The target is an EthD domain-containing protein from the liverwort Marchantia polymorpha, and the sequence used may be one domain of it: MVRRRVVLKLTGFVKRKEGMSFEEFDHHWTNNHGPLLASLPIFKEKLIKYSQIHVRQTDMNSSLSKGLPMMMGYDGIMEAYAEKMEDFVALFESEEYKSLVIPDEERFVDRSQFKMFIGYEEIHWDRDDDKSFSS

The binder is an antibody Fv, a heavy-chain and a light-chain variable domain, with each chain numbered sequentially from its own first residue: VH: EVQLQQSGPELEKPGASVKISCKASGYTFTNYYFNWVKQSNGKSLEWIGNIDYGSGKTSYNQKFKGRATLTVDKSSSTAYMQLKSLTSEDSAVYYCAREHQVDPSKYYWGQGTTLTVSS VL: DIQMTQSPASLSASVGETVTITCRASKNIVFFLAWYQQKQGKSPQLLVYNAKNLVEGVPSRFSGSGSGTQFSLKINSLQPEDFGSYYCQHYTPYLRTFGGGTKLEIK

Both the structures and the outcomes below were computed, not measured: every statement about binding rests on a model's estimate of the interface, and whether any of these antibodies binds in reality is unknown.

The starting design sat across two helical stretches of the target, residues 24 to 39 and 98 to 108, and a nearby loop at 17 to 20. The heavy chain supplied most of the charged contacts. Its Asp52 paired with target Lys17, its Lys57 with target Glu106, and its Glu99 with target Arg107. Heavy-chain Asn31 and His100 hydrogen-bonded to target Glu24, while Val102 packed among Met20, His28, Arg107 and Phe108. The light chain was greasier: Val30, Phe31 and Phe32 lay against target Leu36, with Phe31 also on Pro35. Light-chain Tyr94 packed on Pro103 and Glu106 and hydrogen-bonded to Glu106. One feature looked awkward, since light-chain Arg96 sat near target Arg107, like charge facing like.

The first variant carried the heavy-chain substitution E99S, in the third CDR loop. Glu99 had formed a salt bridge with target Arg107. The variant ranked lower than the starting design, which stayed the running best. The model could not place Ser99 with confidence, so its contacts say little, but serine has no charge to offer an arginine, and the loss of that pairing probably contributed.

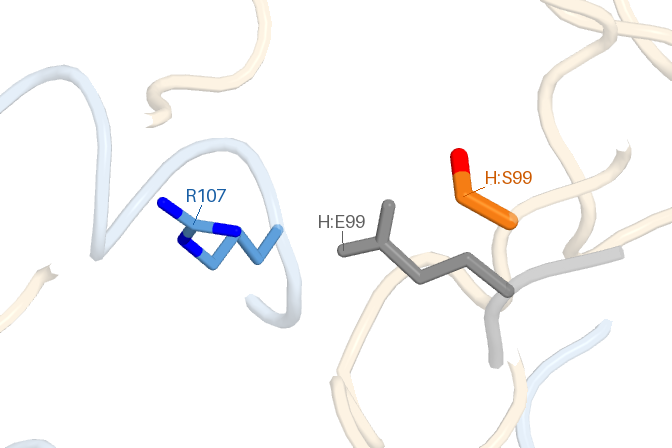
Heavy-chain E99S beside target Arg107, with the old side chain in gray, the new one in orange and the target residue in blue. In every panel, a dashed line is a polar contact in that particular model; the text follows the consensus of the predictions, so the two can differ.

Next came heavy-chain P104F, near the end of the same loop. Pro104 had made only slight contact with target Asn32. This variant ranked far higher and became the running best. Phe104 packed on target His28, Asn32 and Arg107, and light-chain Val30 and Pro93 gained contacts with Leu40 and Arg107. The likely reason is size: a broad aromatic ring covered target surface that the small proline had left largely untouched.

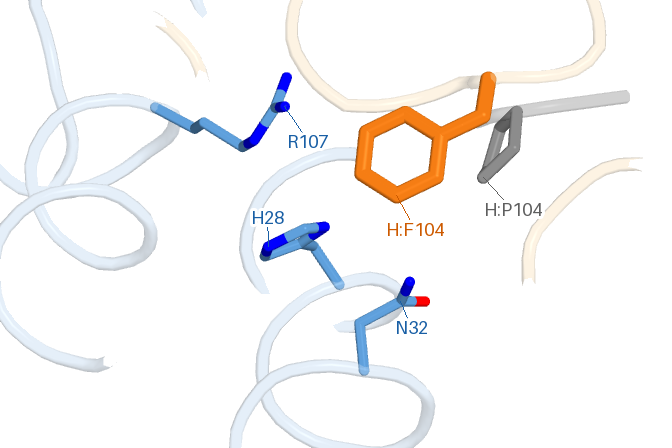
Heavy-chain P104F with target His28, Asn32 and Arg107.

With Phe104 in place, the light-chain substitution F31G was tried in the first CDR loop. Phe31 now packed on target Asn32, Pro35 and Leu36. The variant was predicted to bind more weakly, and the running best was kept. Gly31 held no steady contact with the target, and the hydrogen bond from heavy-chain Asn31 to Glu24 was lost as well. Glycine has no side chain to cover a nonpolar patch such as Pro35 and Leu36, which plausibly accounts for much of the drop.

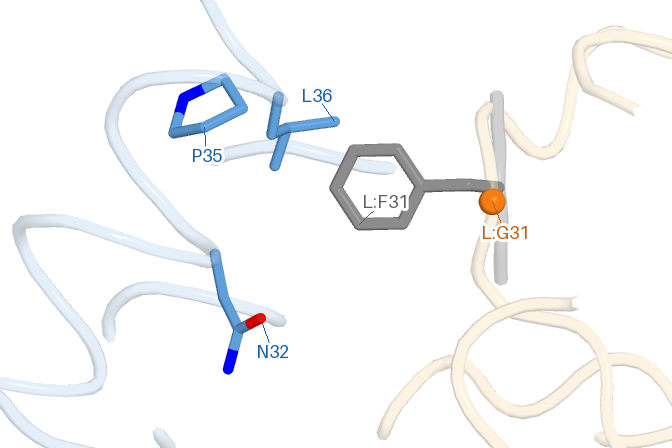
Light-chain F31G with target Asn32, Pro35 and Leu36.

The same light-chain position was then changed to tyrosine, F31Y, again replacing the phenylalanine that packed on Asn32, Pro35 and Leu36. This variant also ranked lower and was set aside. Yet Tyr31 still packed on Pro35 and Leu36, and its side chain hydrogen-bonded to the backbone of Asn32 and Leu36. The contacts therefore do not explain the result; they show only that added hydrogen bonds need not bring a better prediction.

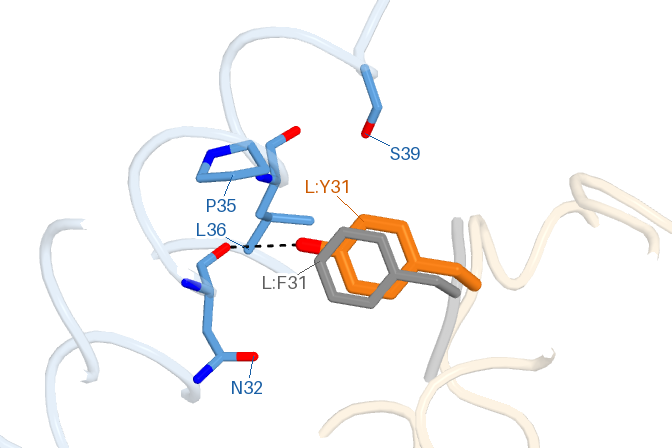
Light-chain F31Y with target Asn32, Pro35, Leu36 and Ser39.

Light-chain Y91N followed, in the third CDR loop, where Tyr91 only grazed target Arg107. The variant ranked lower, so Tyr91 stayed. The backbone of Asn91 did hydrogen-bond to Arg107, but the contacts of heavy-chain Asn31 with Glu24 and of light-chain Val30 with Leu40 disappeared. Asparagine is smaller than tyrosine and not aromatic, and the loss of that bulk may have mattered more than the new bond.

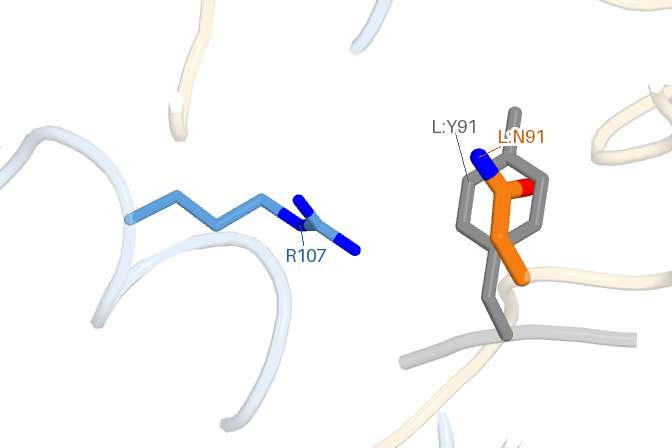
Light-chain Y91N with target Arg107.

One position along, light-chain T92S replaced a threonine that brushed target Ser99, Pro103 and Arg107. It ranked level with the running best, which was retained. Ser92 touched only Arg107, and lightly. Both side chains are small and carry a hydroxyl group, so a neutral outcome is unsurprising.

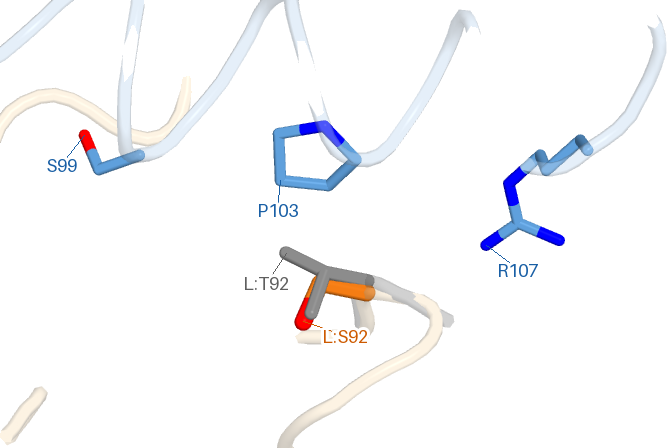
Light-chain T92S with target Ser99, Pro103 and Arg107.

Heavy-chain Q101V went back to the third heavy-chain loop. Gln101 had hydrogen-bonded to target Lys17 through its side chain and to Arg107 through its backbone. The prediction barely moved, and the substitution was not carried forward. Val101 could not keep the side-chain bond to Lys17, but the backbone bond to Arg107 survived. That suggests the Lys17 bond was adding little here, although small contact changes elsewhere blur the picture.

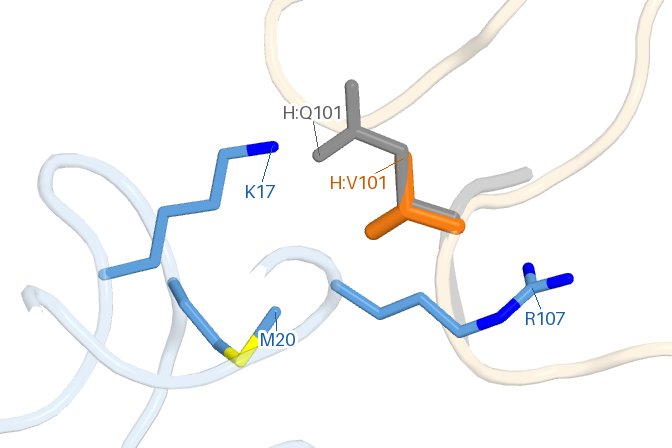
Heavy-chain Q101V with target Lys17, Met20 and Arg107.

Light-chain Y91W put a larger aromatic at the position already tested with asparagine; the tyrosine it replaced had only light contact with target Arg107. The variant was on a par with the running best, so Tyr91 remained. Trp91 touched Arg107 just as lightly. Around it, heavy-chain Asn31 swapped its bond to Glu24 for one to the backbone of Glu18, and His100 lost its bond to Glu24. Taken with Y91N, this hints that the position tolerates an aromatic ring better than a small polar group.

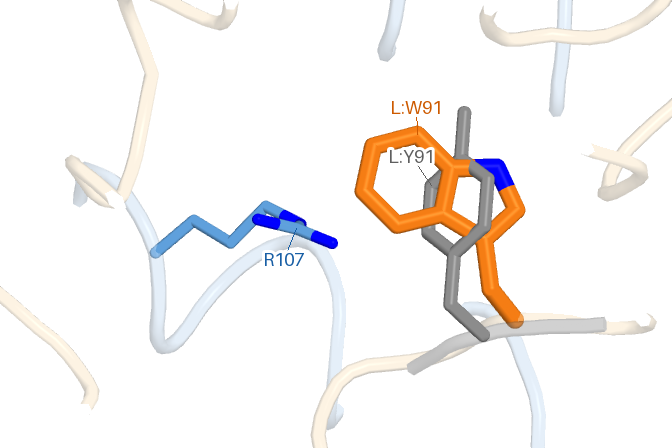
Light-chain Y91W with target Arg107.

Light-chain T92H returned to the threonine that made only slight contact with target Ser99, Pro103 and Arg107. This variant ranked higher and became the running best. His92 packed on Leu100, Pro103 and Asp104, and its side chain hydrogen-bonded to Arg107 and to the backbone of Leu100. The gain came even though the salt bridges of heavy-chain Lys57 with Glu106 and Glu99 with Arg107 were no longer seen. Histidine is larger than threonine and both aromatic and polar, so it could pack and hydrogen-bond at once.

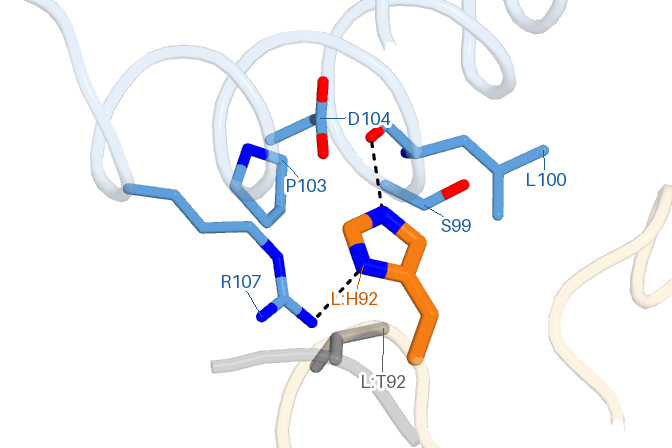
Light-chain T92H with target Ser99, Leu100, Pro103, Asp104 and Arg107.

Heavy-chain E99F revisited the acidic residue of the third heavy-chain loop, which in the new running best came only lightly against target Arg107. The variant ranked far lower and was dropped. Phe99 found no steady contact with the target. As with serine, the negative charge near Arg107 was gone, and here a bulky nonpolar ring took its place; that is a likely reason, though the modest contact lost does not account for so large a fall.

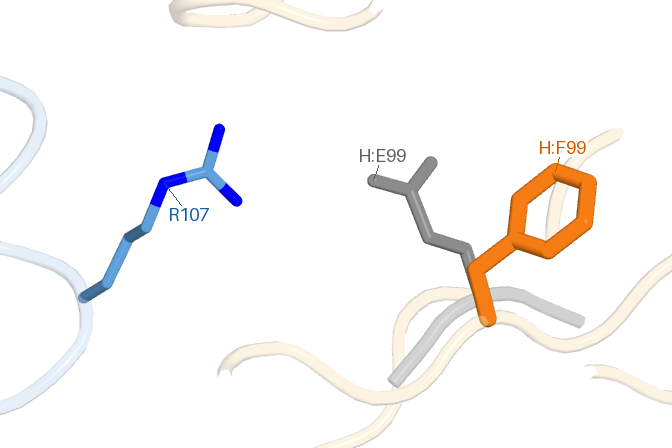
Heavy-chain E99F with target Arg107.

Light-chain Y94W changed a tyrosine that packed on target Pro103 and hydrogen-bonded to Glu106. It was predicted to bind more weakly, leaving Tyr94 in place. Trp94 still packed on Pro103 but made no hydrogen bond to Glu106. Since the aromatic packing persisted, the missing polar contact is the likeliest cause.

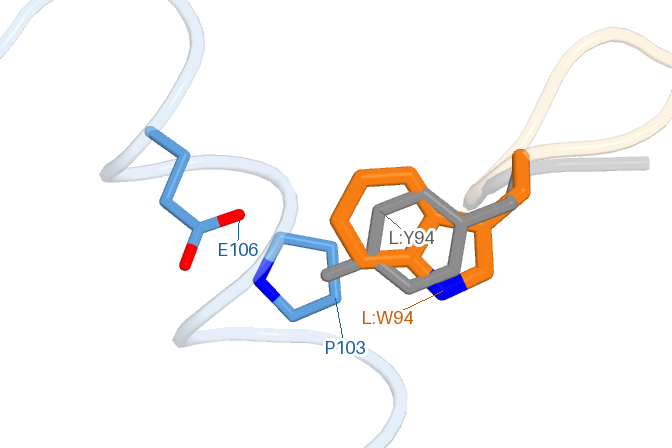
Light-chain Y94W with target Pro103 and Glu106.

Heavy-chain G54A, in the second CDR loop, altered a glycine with no steady contact with the target. The ranking was essentially unchanged, and Gly54 was kept. Ala54 made no steady contact either, as might be expected from adding one small methyl group away from the interface.

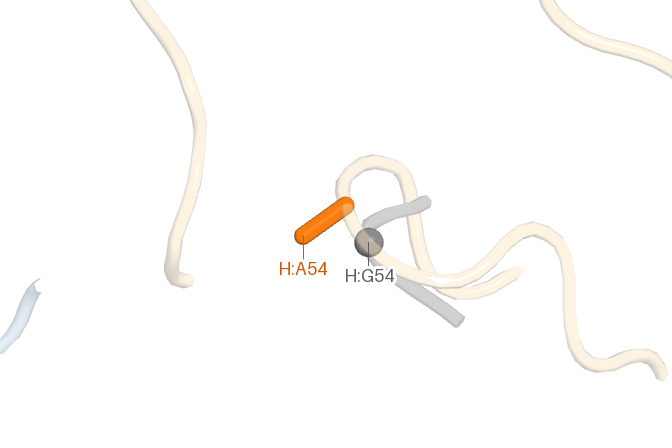
Heavy-chain G54A, where no target residue lies close enough to be drawn.

Heavy-chain Q101L tested a second nonpolar residue in place of Gln101, which still bonded to target Lys17 through its side chain and to Arg107 through its backbone. Again the variant came out even with the running best, which stood. Leu101 packed on Lys17 instead of hydrogen-bonding to it, and the backbone bond to Arg107 remained. Like valine before it, leucine suggests that the side chain here has some freedom.

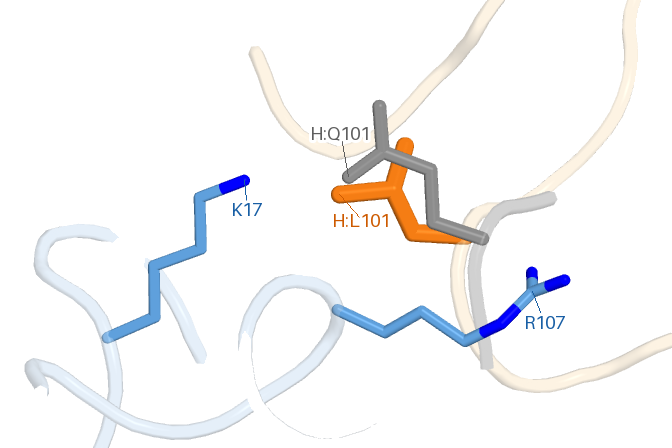
Heavy-chain Q101L with target Lys17 and Arg107.

Light-chain H92I replaced the histidine that packed on target Leu100, Pro103 and Asp104 and hydrogen-bonded to Arg107 and the Leu100 backbone. The variant ranked lower, and His92 was retained. Ile92 packed only on Leu100. Isoleucine has bulk but no polar group to form those hydrogen bonds, so greasy contact alone was probably not enough.

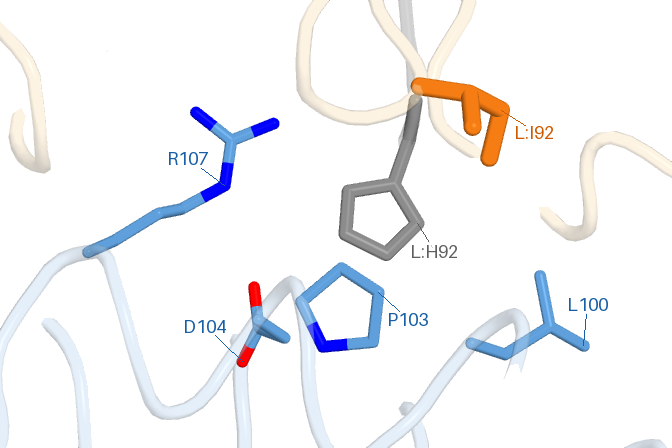
Light-chain H92I with target Leu100, Pro103, Asp104 and Arg107.

Light-chain P93G changed the neighboring proline, which packed on target Pro103. This variant ranked higher and became the running best. Gly93 itself only skimmed Ser99, Leu100 and Pro103. Elsewhere, heavy-chain Tyr33 packed on Arg107, Lys57 regained its salt bridge with Glu106, and Asn31 bonded to the Glu18 backbone, while the bonds of Asn31 and His100 to Glu24 were lost. Glycine is smaller and more flexible than proline, which may have let nearby parts of the interface resettle, but that remains a guess.

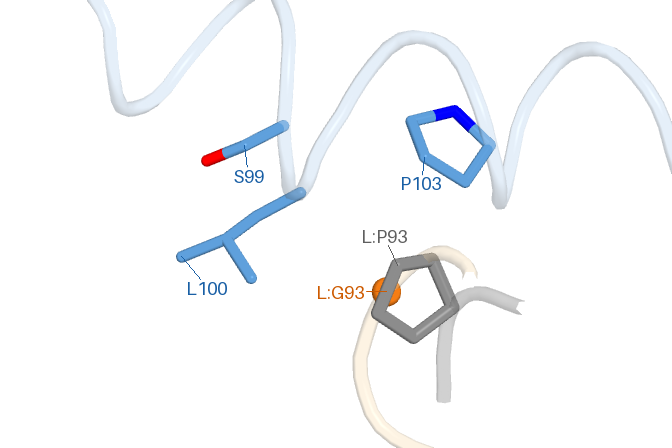
Light-chain P93G with target Ser99, Leu100 and Pro103.

The overall best design therefore combined heavy-chain P104F with light-chain T92H and P93G, and it ranked far higher than the starting design: VH: EVQLQQSGPELEKPGASVKISCKASGYTFTNYYFNWVKQSNGKSLEWIGNIDYGSGKTSYNQKFKGRATLTVDKSSSTAYMQLKSLTSEDSAVYYCAREHQVDFSKYYWGQGTTLTVSS VL: DIQMTQSPASLSASVGETVTITCRASKNIVFFLAWYQQKQGKSPQLLVYNAKNLVEGVPSRFSGSGSGTQFSLKINSLQPEDFGSYYCQHYHGYLRTFGGGTKLEIK

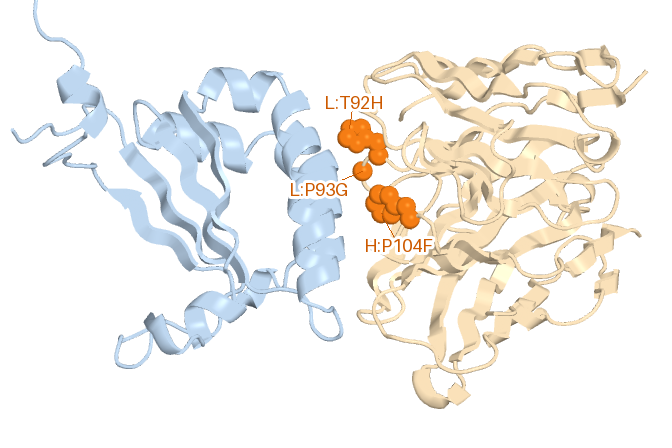
The whole final complex, with the target in pale blue, the binder in pale orange and the side chains that differ from the start as orange spheres.

What the predictions favored on this target was an interface built around Arg107 and its neighboring helices. Heavy-chain position 99 called for a negative charge facing Arg107; serine and phenylalanine both ranked lower. Heavy-chain position 104 rewarded a large aromatic that could cover His28, Asn32 and Arg107. Heavy-chain position 101 was forgiving, perhaps because its backbone made the lasting contact.

On the light chain, phenylalanine at position 31 suited the Pro35 and Leu36 patch. Glycine there left the patch bare, while the lower rank of tyrosine is unexplained. Position 91 accepted tyrosine or tryptophan but not asparagine. Position 92 favored histidine over threonine and isoleucine, suggesting that size and polarity were both useful, though in the final model only its packing on Leu100 was clear. Position 94 favored tyrosine, which could pack on Pro103 and still hydrogen-bond to Glu106. Glycine at position 93 helped for reasons its own contacts do not show.

The salt bridges from heavy-chain Asp52 to Lys17 and Lys57 to Glu106 were present in the final model but never tested by substitution, as was the uneasy closeness of light-chain Arg96 to Arg107. The predictions advise against removing the acidic residue facing Arg107, stripping bulk from the Pro35 and Leu36 patch, or trading a side chain that both packs and hydrogen-bonds for one that only packs.